# Side-chain replacements in a nanobody directed at an ArsR family regulator

The target is an ArsR family transcriptional regulator from a Candidatus Woesearchaeota archaeon: MPKIGEKKIKKIKEEVLALLYDSPMNPLFTSKIADEIIRDEEFTLKILKELYTDGLINEIKTNQTGREFLARRKWTLKPTVYAQYKQLINH

The starting binder is a nanobody (VHH): QVQLVESGGGLVQAGGSLRLSCAASERISSIYESGWFRQAPGKEREFVAAISRGGSETDYADSVKGRFTISRDNNKNTISLQMNSLKPEDTAVYYCAALTDPEYDDPEDYYDHWGQGTQVTVSS

Modelled complex:
């Protein structure tokens, strides 16, 4: 199969969202997310950019002292998305 | 623990090209981010380019955008900087640097490992 299908992409996106939900106070680097879902970083970044464009996650460009990362970025759920996700899981 | 060794520096005419290479003593797949910095005499060290472990997250200083390209080669275990359209202002010692601890967060340094540097001199 030359390309990952739409259903498979949706499942991978759900894996990423679940991972970010489990780390609400600790944004995760692209590399950490890739390692956790067992995918390469290029593919993982593509998924993250799609989730970002869809308005589900935030891109974190700065460390805890406010200095920008040079190449790496961290990711976290938008607060409203976290709340919606929490309602779905606890319902 | 990680040793970084730069090569490819030298003397070049303005408008010319050079390719710098940085050999790592450990697999670059274990390096979470790497980059190039440069320092001209009497000036502070400045950022040039950076690349993430996966190769798809990059950034460049405005002064080199469009002229320089950072890349990784996992087979050769190197990080490279292709420098085109060189100007006398690019004259500096160029340092390879790497991040081996993904949680490293130093207020003064971006990376935890640094090479010894290679001289690039661009003549008019």
């Amino acid at each position: 199969m030359p390309k990952i299908g739409e259903k498979k992409i949706k499942k991978i996106k759900e894996e990423v969202l679940a991972l970010l939900y489990d780390s609400p106070m600790n944004p995760l680097f692209t590399s950490k997310i890739a390692d956790e879902i067992i995918r390469d970083e290029e593919f993982t970044l593509k998924i993250l950019k799609e989730l970002y464009t869809d308005g589900l996650i935030n891109e974190i460009k700065t460390n805890q002292t406010g200095r920008e990362f040079l190449a790496r970025r961290k990711w976290t759920l938008k607060p409203t998305v976290y709340a919606q996700y929490k309602q779905l899981i606890n319902h | 623990q990680v040793q970084l060794v730069e090569s490819g520096g030298g003397l070049v005419q303005a408008g010319g090209s050079l390719r710098l290479s940085c050999a790592a003593s450990e697999r670059i797949s274990s390096i979470y981010e790497s980059g190039w910095f440069r320092q001209a005499p009497g000036k502070e060290r400045e950022f040039v380019a950076a690349i993430s472990r996966g190769g798809s997250e990059t950034d460049y200083a405005d002064s080199v955008k469009g002229r320089f390209t950072i890349s990784r080669d996992n087979n050769k275990n190197t990080i490279s900087l292709q420098m085109n359209s060189l100007k006398p202002e690019d004259t500096a010692v160029y340092y390879c640097a790497a991040l081996t601890d993904p949680e490293y967060d130093d207020p003064e340094d971006y990376y935890d490992h640094w090479g010894q540097g290679t001289q690039v001199t661009v003549s008019s």

Residues are numbered sequentially along each chain, with no antibody numbering scheme. All structures and outcomes here are computational predictions, and none comes from an assay.

The site combines a helical patch, containing target S31, D35, E41, E42 and L45, with a largely looped stretch from N63 to K74. Initially, binder CDR2 faces the acidic patch and CDR3 meets target N63, R67 and R72. Binder E33, F37, F47, A50, Y110 and Y111 surround target L70. Each variant derives from the best design so far, the incumbent, and is compared with it.

## A50M and Y110R

The A50M/Y110R variant is predicted to lose binding strength against the incumbent. Binder A50 in CDR2 and Y110 in CDR3 both lie against target L70, and Y110 also meets target R67. The variant has no reliable pose, but methionine may crowd the leucine, or the new arginine may repel R67.

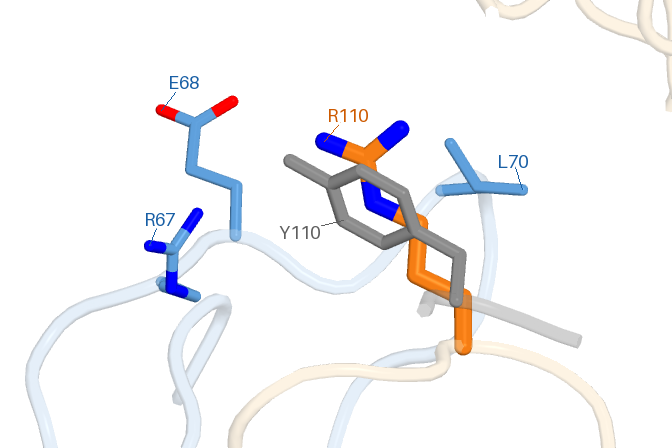
Y110R near target R67, E68 and L70, with the old side chain gray, the new one orange and target residues blue. Throughout, dashed lines are the polar contacts of just the one model drawn; some don't hold up in repeat predictions, and the text doesn't count them.

## G54R, E57A and L99N

Together, G54R, E57A and L99N disfavor predicted binding. In CDR2, the G54 backbone originally hydrogen-bonds to target E41, while E57 bonds to target T30 and rests on L45. L99 in CDR3 only grazes target R72. No dependable pose emerges, so the cost of enlarging the glycine cannot be separated from that of the other replacements.

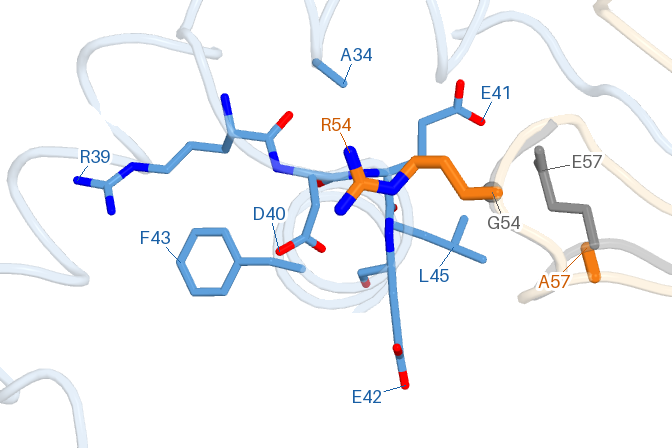
E57A and G54R, laid onto the earlier pose, near target E41, E42 and L45.

## R53K and S56E

R53K with S56E is likely a setback. Binder R53 forms salt bridges with target D35 and E41 and a hydrogen bond to the S31 backbone, while binder S56 lies against target E42. The variant cannot be placed with confidence. Lysine may not reproduce arginine's branched bonding, and glutamate would bring negative charge to an acidic surface.

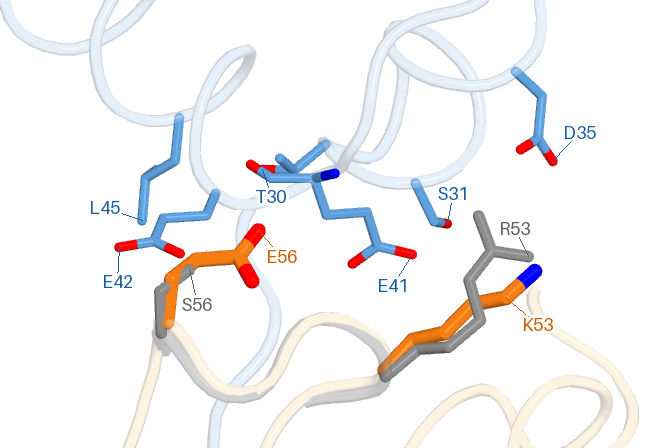
R53K and S56E, laid onto the earlier pose, near target S31, D35, E41 and E42.

## E57R and Y111F

For the E57R/Y111F variant, predicted affinity stays about level. The pose shifts, and binder position 57 leaves target T30, E41 and L45 for L70, exchanging a like-charge neighbor in E41 for another in R73. F111 in CDR3 lacks the tyrosine's steady contact with target L70. New CDR3 contacts with target S31, K32 and R72 may offset these losses. The incumbent stands.

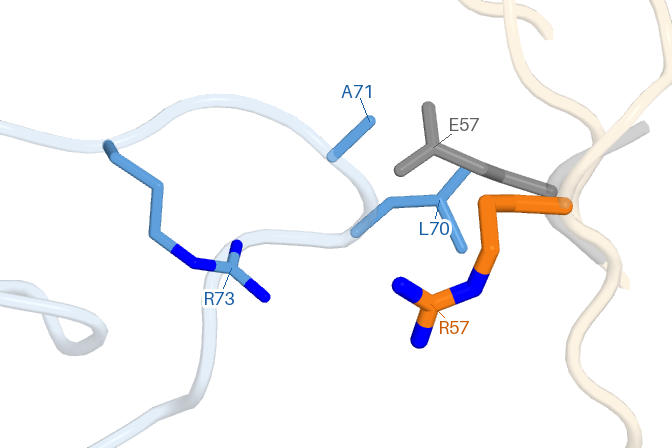
E57R near target L70, A71 and R73, with the old binder laid onto the new pose.

## R53P, G54V and D106Q

With R53P, G54V and D106Q in place, the binder is predicted to underperform the incumbent and has no trustworthy pose. Proline cannot form the salt bridges of R53, and valine restricts the backbone that bonded to target E41, so CDR2 plausibly loses its hold. The effect at CDR3 position 106, whose backbone bonded to target R67, is unresolved.

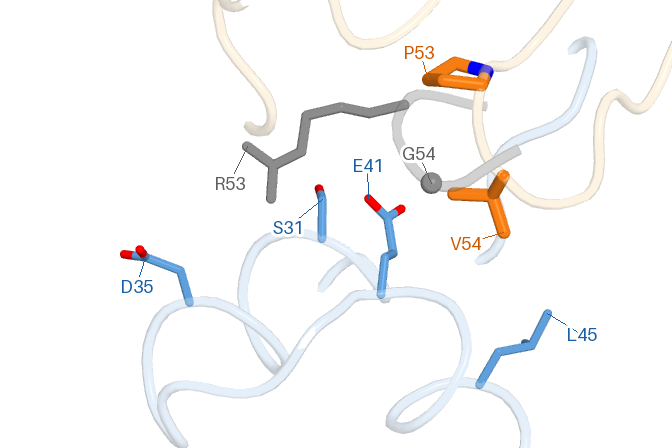
R53P and G54V near target S31, D35, E41 and L45.

## I51L and D105S

The I51L/D105S variant forms a weaker predicted interaction than the incumbent. I51 in CDR2 hardly reaches target A71, whereas D105 in CDR3 lies against target N63 and hydrogen-bonds to it. Serine may be too short for that role, although without a credible pose a disturbance from L51 remains possible.

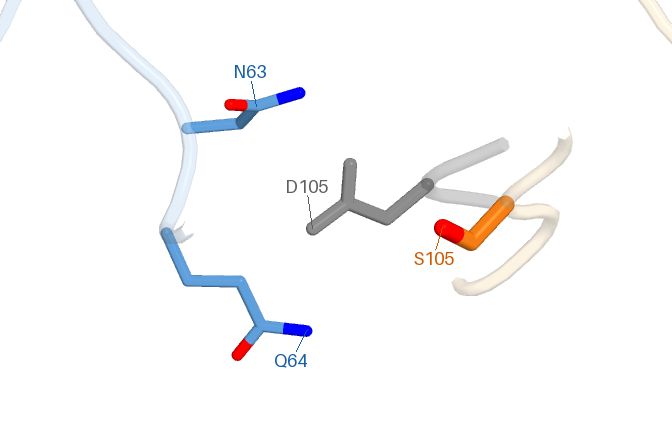
D105S, laid onto the earlier pose, near target N63 and Q64.

## S52N and D59N

S52N and D59N in CDR2 strongly favor predicted binding, and this variant becomes the incumbent. Both original residues only skim the target. N52 now rests against target A71, and N59 hydrogen-bonds to the L70 backbone, plausibly because an amide can donate a hydrogen bond where a carboxylate cannot. Binder E57 also moves away from target T30 and the like-charged E41 to form salt bridges with K49 and R73, while binder G54 gives up its bond to E41.

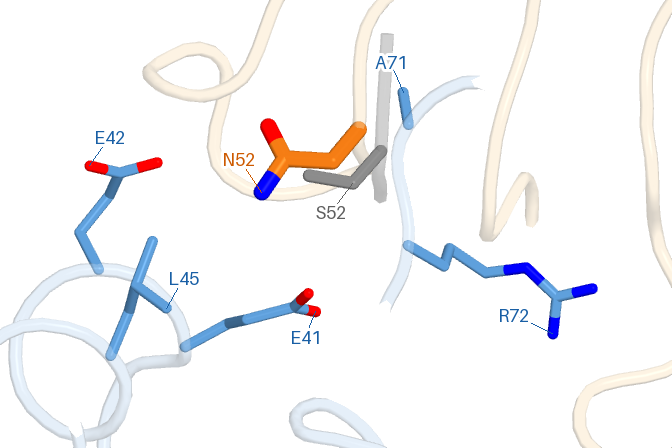
S52N near target E41, A71 and R72.

## P107E and E108D

P107E with E108D is likely a wash, and neither is retained. The binder's P107 backbone had bonded to target R67, whereas E107 only brushes it, and position 108 remains peripheral. Binder Y110 also loses a hydrogen bond to R67. These bonds appear dispensable, or else compensated in ways the contacts do not reveal.

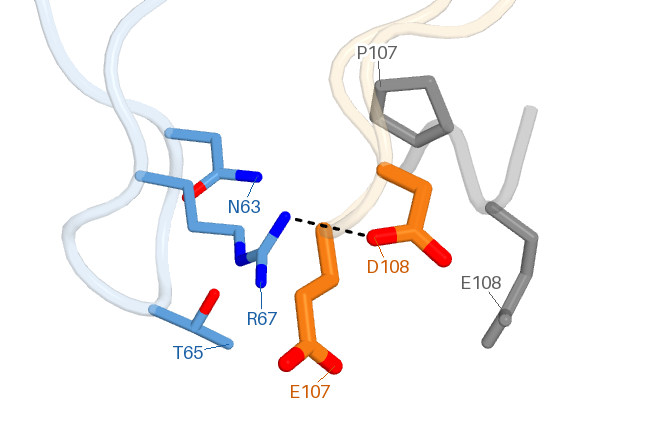
P107E and E108D near target N63, T65 and R67, with the old binder laid onto the new pose.

## N59D and P107S

For the N59D/P107S variant, predicted affinity falls. Restoring aspartate at binder position 59 removes the hydrogen bond to the target L70 backbone, and S107 lacks the proline's backbone bond to target R67. Since the latter bond was just lost without evident cost, position 59 is the likelier cause.

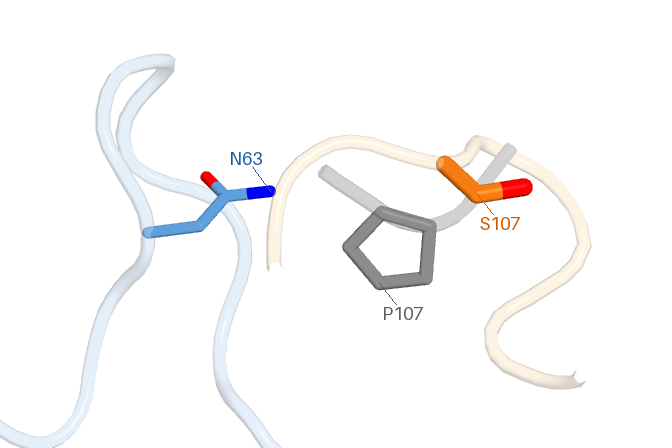
P107S near target N63.

## E103D, Y104N and D105E

With E103D, Y104N and D105E in CDR3, the binder is predicted to outperform the incumbent and replaces it. Position 103 goes from marginal contact to no steady contact, and N104 keeps the backbone bond to target R72. Like the incumbent's aspartate, E105 meets target F29 and F69, bonds to N63 and forms a salt bridge with K74. Binder Y110 gains a hydrogen bond to R72, while binder E33 loses its backbone partners at target A71 and R72. These exchanges do not clearly explain the gain.

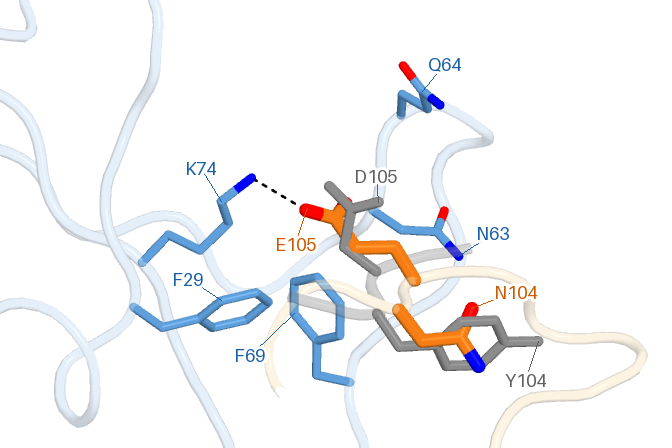
D105E and Y104N near target F29, N63, F69 and K74.

## S56Y

The S56Y variant loses predicted strength against the incumbent. In CDR2, serine scarcely reaches target E42 and L45, whereas tyrosine lies against E42 and hydrogen-bonds to it. The added contacts do not account for the loss, though a bulky ring may cost the target glutamate favorable hydration.

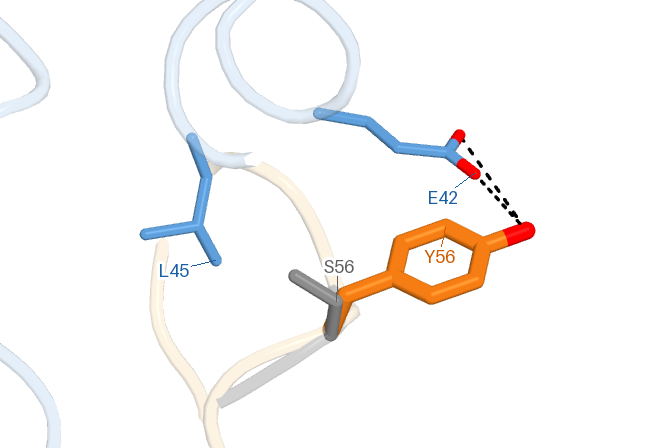
S56Y near target E42 and L45.

## A50L and G54L

A50L and G54L in CDR2 strongly disfavor predicted binding, and no convincing pose remains. Binder A50 sits against target L70, and G54 at the edge of target E41 and E42. Every enlargement at either position has accompanied a loss, suggesting limited room, although neither has been changed alone.

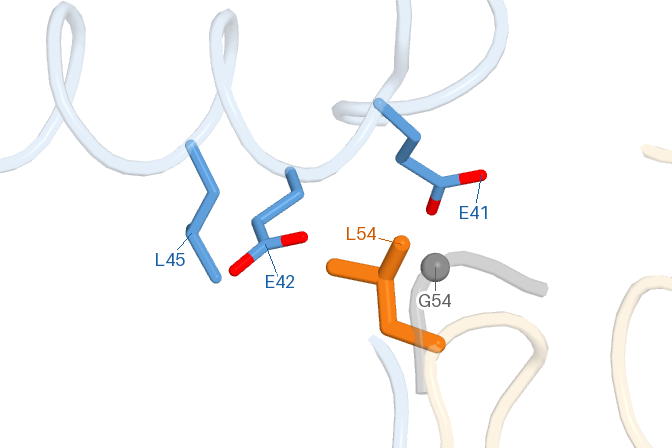
G54L near target E41, E42 and L45.

## L99F and Y110H

L99F with Y110H is likely a large setback. Binder L99 now lies against target R72, and phenylalanine extends that contact to A71. H110 keeps the tyrosine's bond to R72 and adds contact with target F69. However, the pose shifts, separating binder F47 from target L70 and breaking the salt bridge between binder E33 and R72. The local gains apparently come at the expense of the central fit.

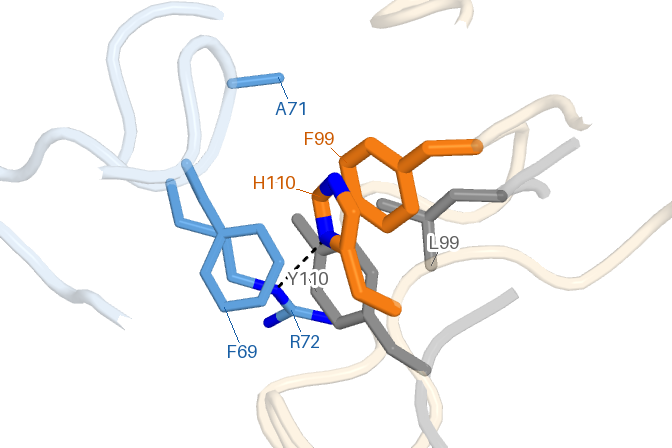
Y110H and L99F near target F69, A71 and R72.

## L99Q

For the L99Q variant, predicted affinity drops. Glutamine makes only glancing contact with target R72, which also loses its salt bridge to binder E33 and its hydrogen bonds to binder N104 and Y110. New contacts with target R67, L70 and A71 do not compensate. Leucine's compact, nonpolar side chain probably helps position the arginine for its polar partners.

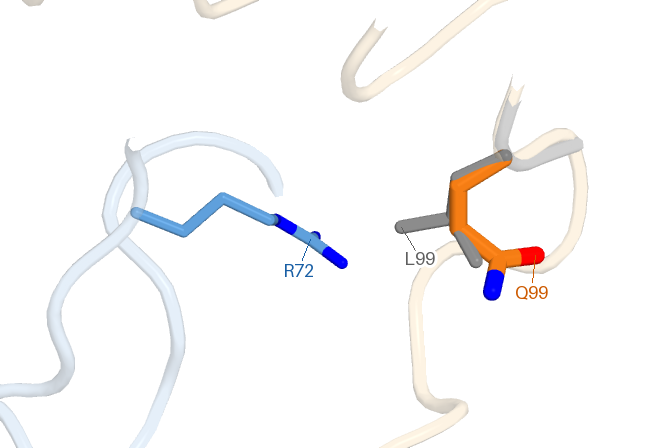
L99Q beside target R72.

## L99Y and E105Q

With L99Y and E105Q in place, the binder is predicted to fall far short of the incumbent. Y99 still meets target R72, but the pose shifts and the backbones of binder P102 and N104 release that residue. Neutral Q105 trades the salt bridge with target K74 for a backbone hydrogen bond, and leaves target F29, N63 and F69 for K32. Added bulk, lost charge or both could be responsible.

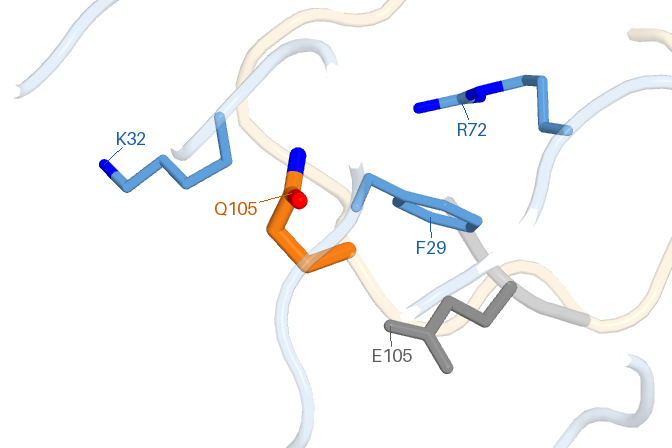
E105Q near target F29, K32 and R72, with the old binder laid onto the new pose.

## N52D, E57K and E108P

The N52D/E57K/E108P variant forms a much weaker predicted interaction. Binder D52 still meets target A71 and adds L70, while P108 remains peripheral. K57 turns a salt bridge with target R73 into a like-charge approach. The pose shifts, and binder E33 loses its salt bridge to target R72. Charge reversal may contribute, but the earlier E57R variant held level, before that position had paired with R73.

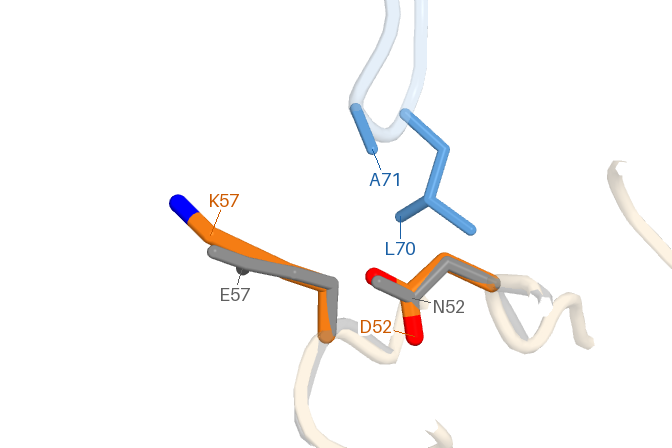
E57K and N52D near target L70 and A71, with the old binder laid onto the new pose.

## P107S

P107S alone has a neutral influence on predicted binding and is not retained. Serine preserves the proline's contact with target R67 and adds a hydrogen bond, without evident benefit. This tolerance further implicates N59D in the earlier paired loss, although CDR3 has since changed.

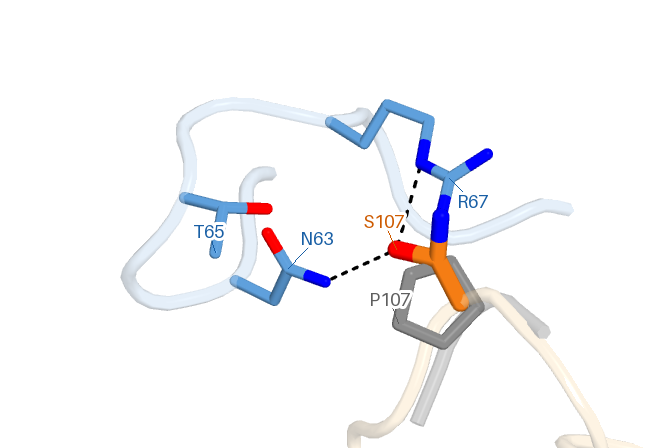
P107S near target N63, T65 and R67.

## Y110G

Y110G is likely an improvement and is carried forward. Glycine gives up the tyrosine's hydrogen bond to target R72 and makes no steady contact. Binder E33 regains contact with target L70 and its bonds to the A71 and R72 backbones, while binder E105 draws away from target F69. Removing the ring may let the target loop settle more closely against E33.

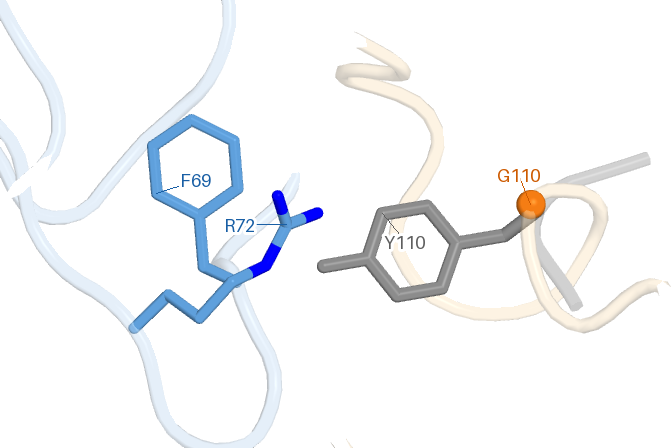
Y110G near target F69 and R72.

## The resulting design

The best design overall carries S52N, D59N, E103D, Y104N, D105E and Y110G: QVQLVESGGGLVQAGGSLRLSCAASERISSIYESGWFRQAPGKEREFVAAINRGGSETNYADSVKGRFTISRDNNKNTISLQMNSLKPEDTAVYYCAALTDPDNEDPEDGYDHWGQGTQVTVSS

It is predicted to bind far better than the starting nanobody, through a confidently modelled interface.

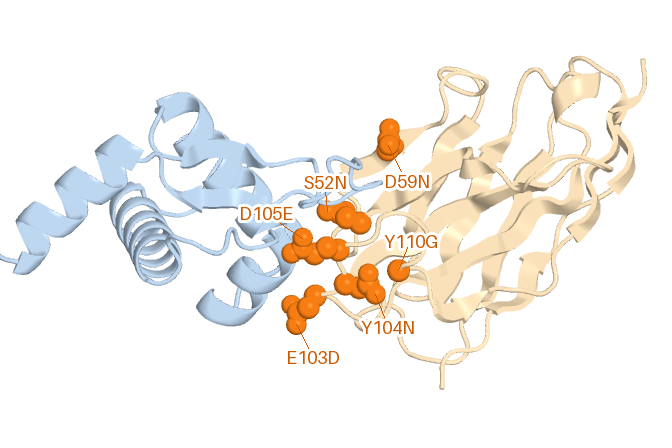
The final complex, with the target pale blue, the binder pale orange and side chains that differ from the start as orange spheres.

## What the target asks of a binder

The predictions favor a close fit around target L70, A71 and R72. Binder F47, a small A50 and Y111 supply nonpolar contact with L70, while amides at 52 and 59 meet A71 and the L70 backbone. Target R72 is held by acidic E33, aliphatic L99 and the CDR3 backbone at 102 and 104. Around this center, complementary charges are favored: binder R53 for target D35 and E41, and binder acids at 57, 105 and 106 for target R73, K74 and R67, respectively.

Binder positions 107 and 108 appear tolerant, and glycine is preferred to tyrosine at 110. The predictions argue against tyrosine at 56 and glutamine at 99. Less certainly, because these replacements came in groups, they discourage bulk at 50 and 54, aromatic rings at 99, aspartate at 59, and loss of the arginine at 53 or the acid at 105. Added local contacts are a poor guide on their own, especially when the network around target R72 is disrupted.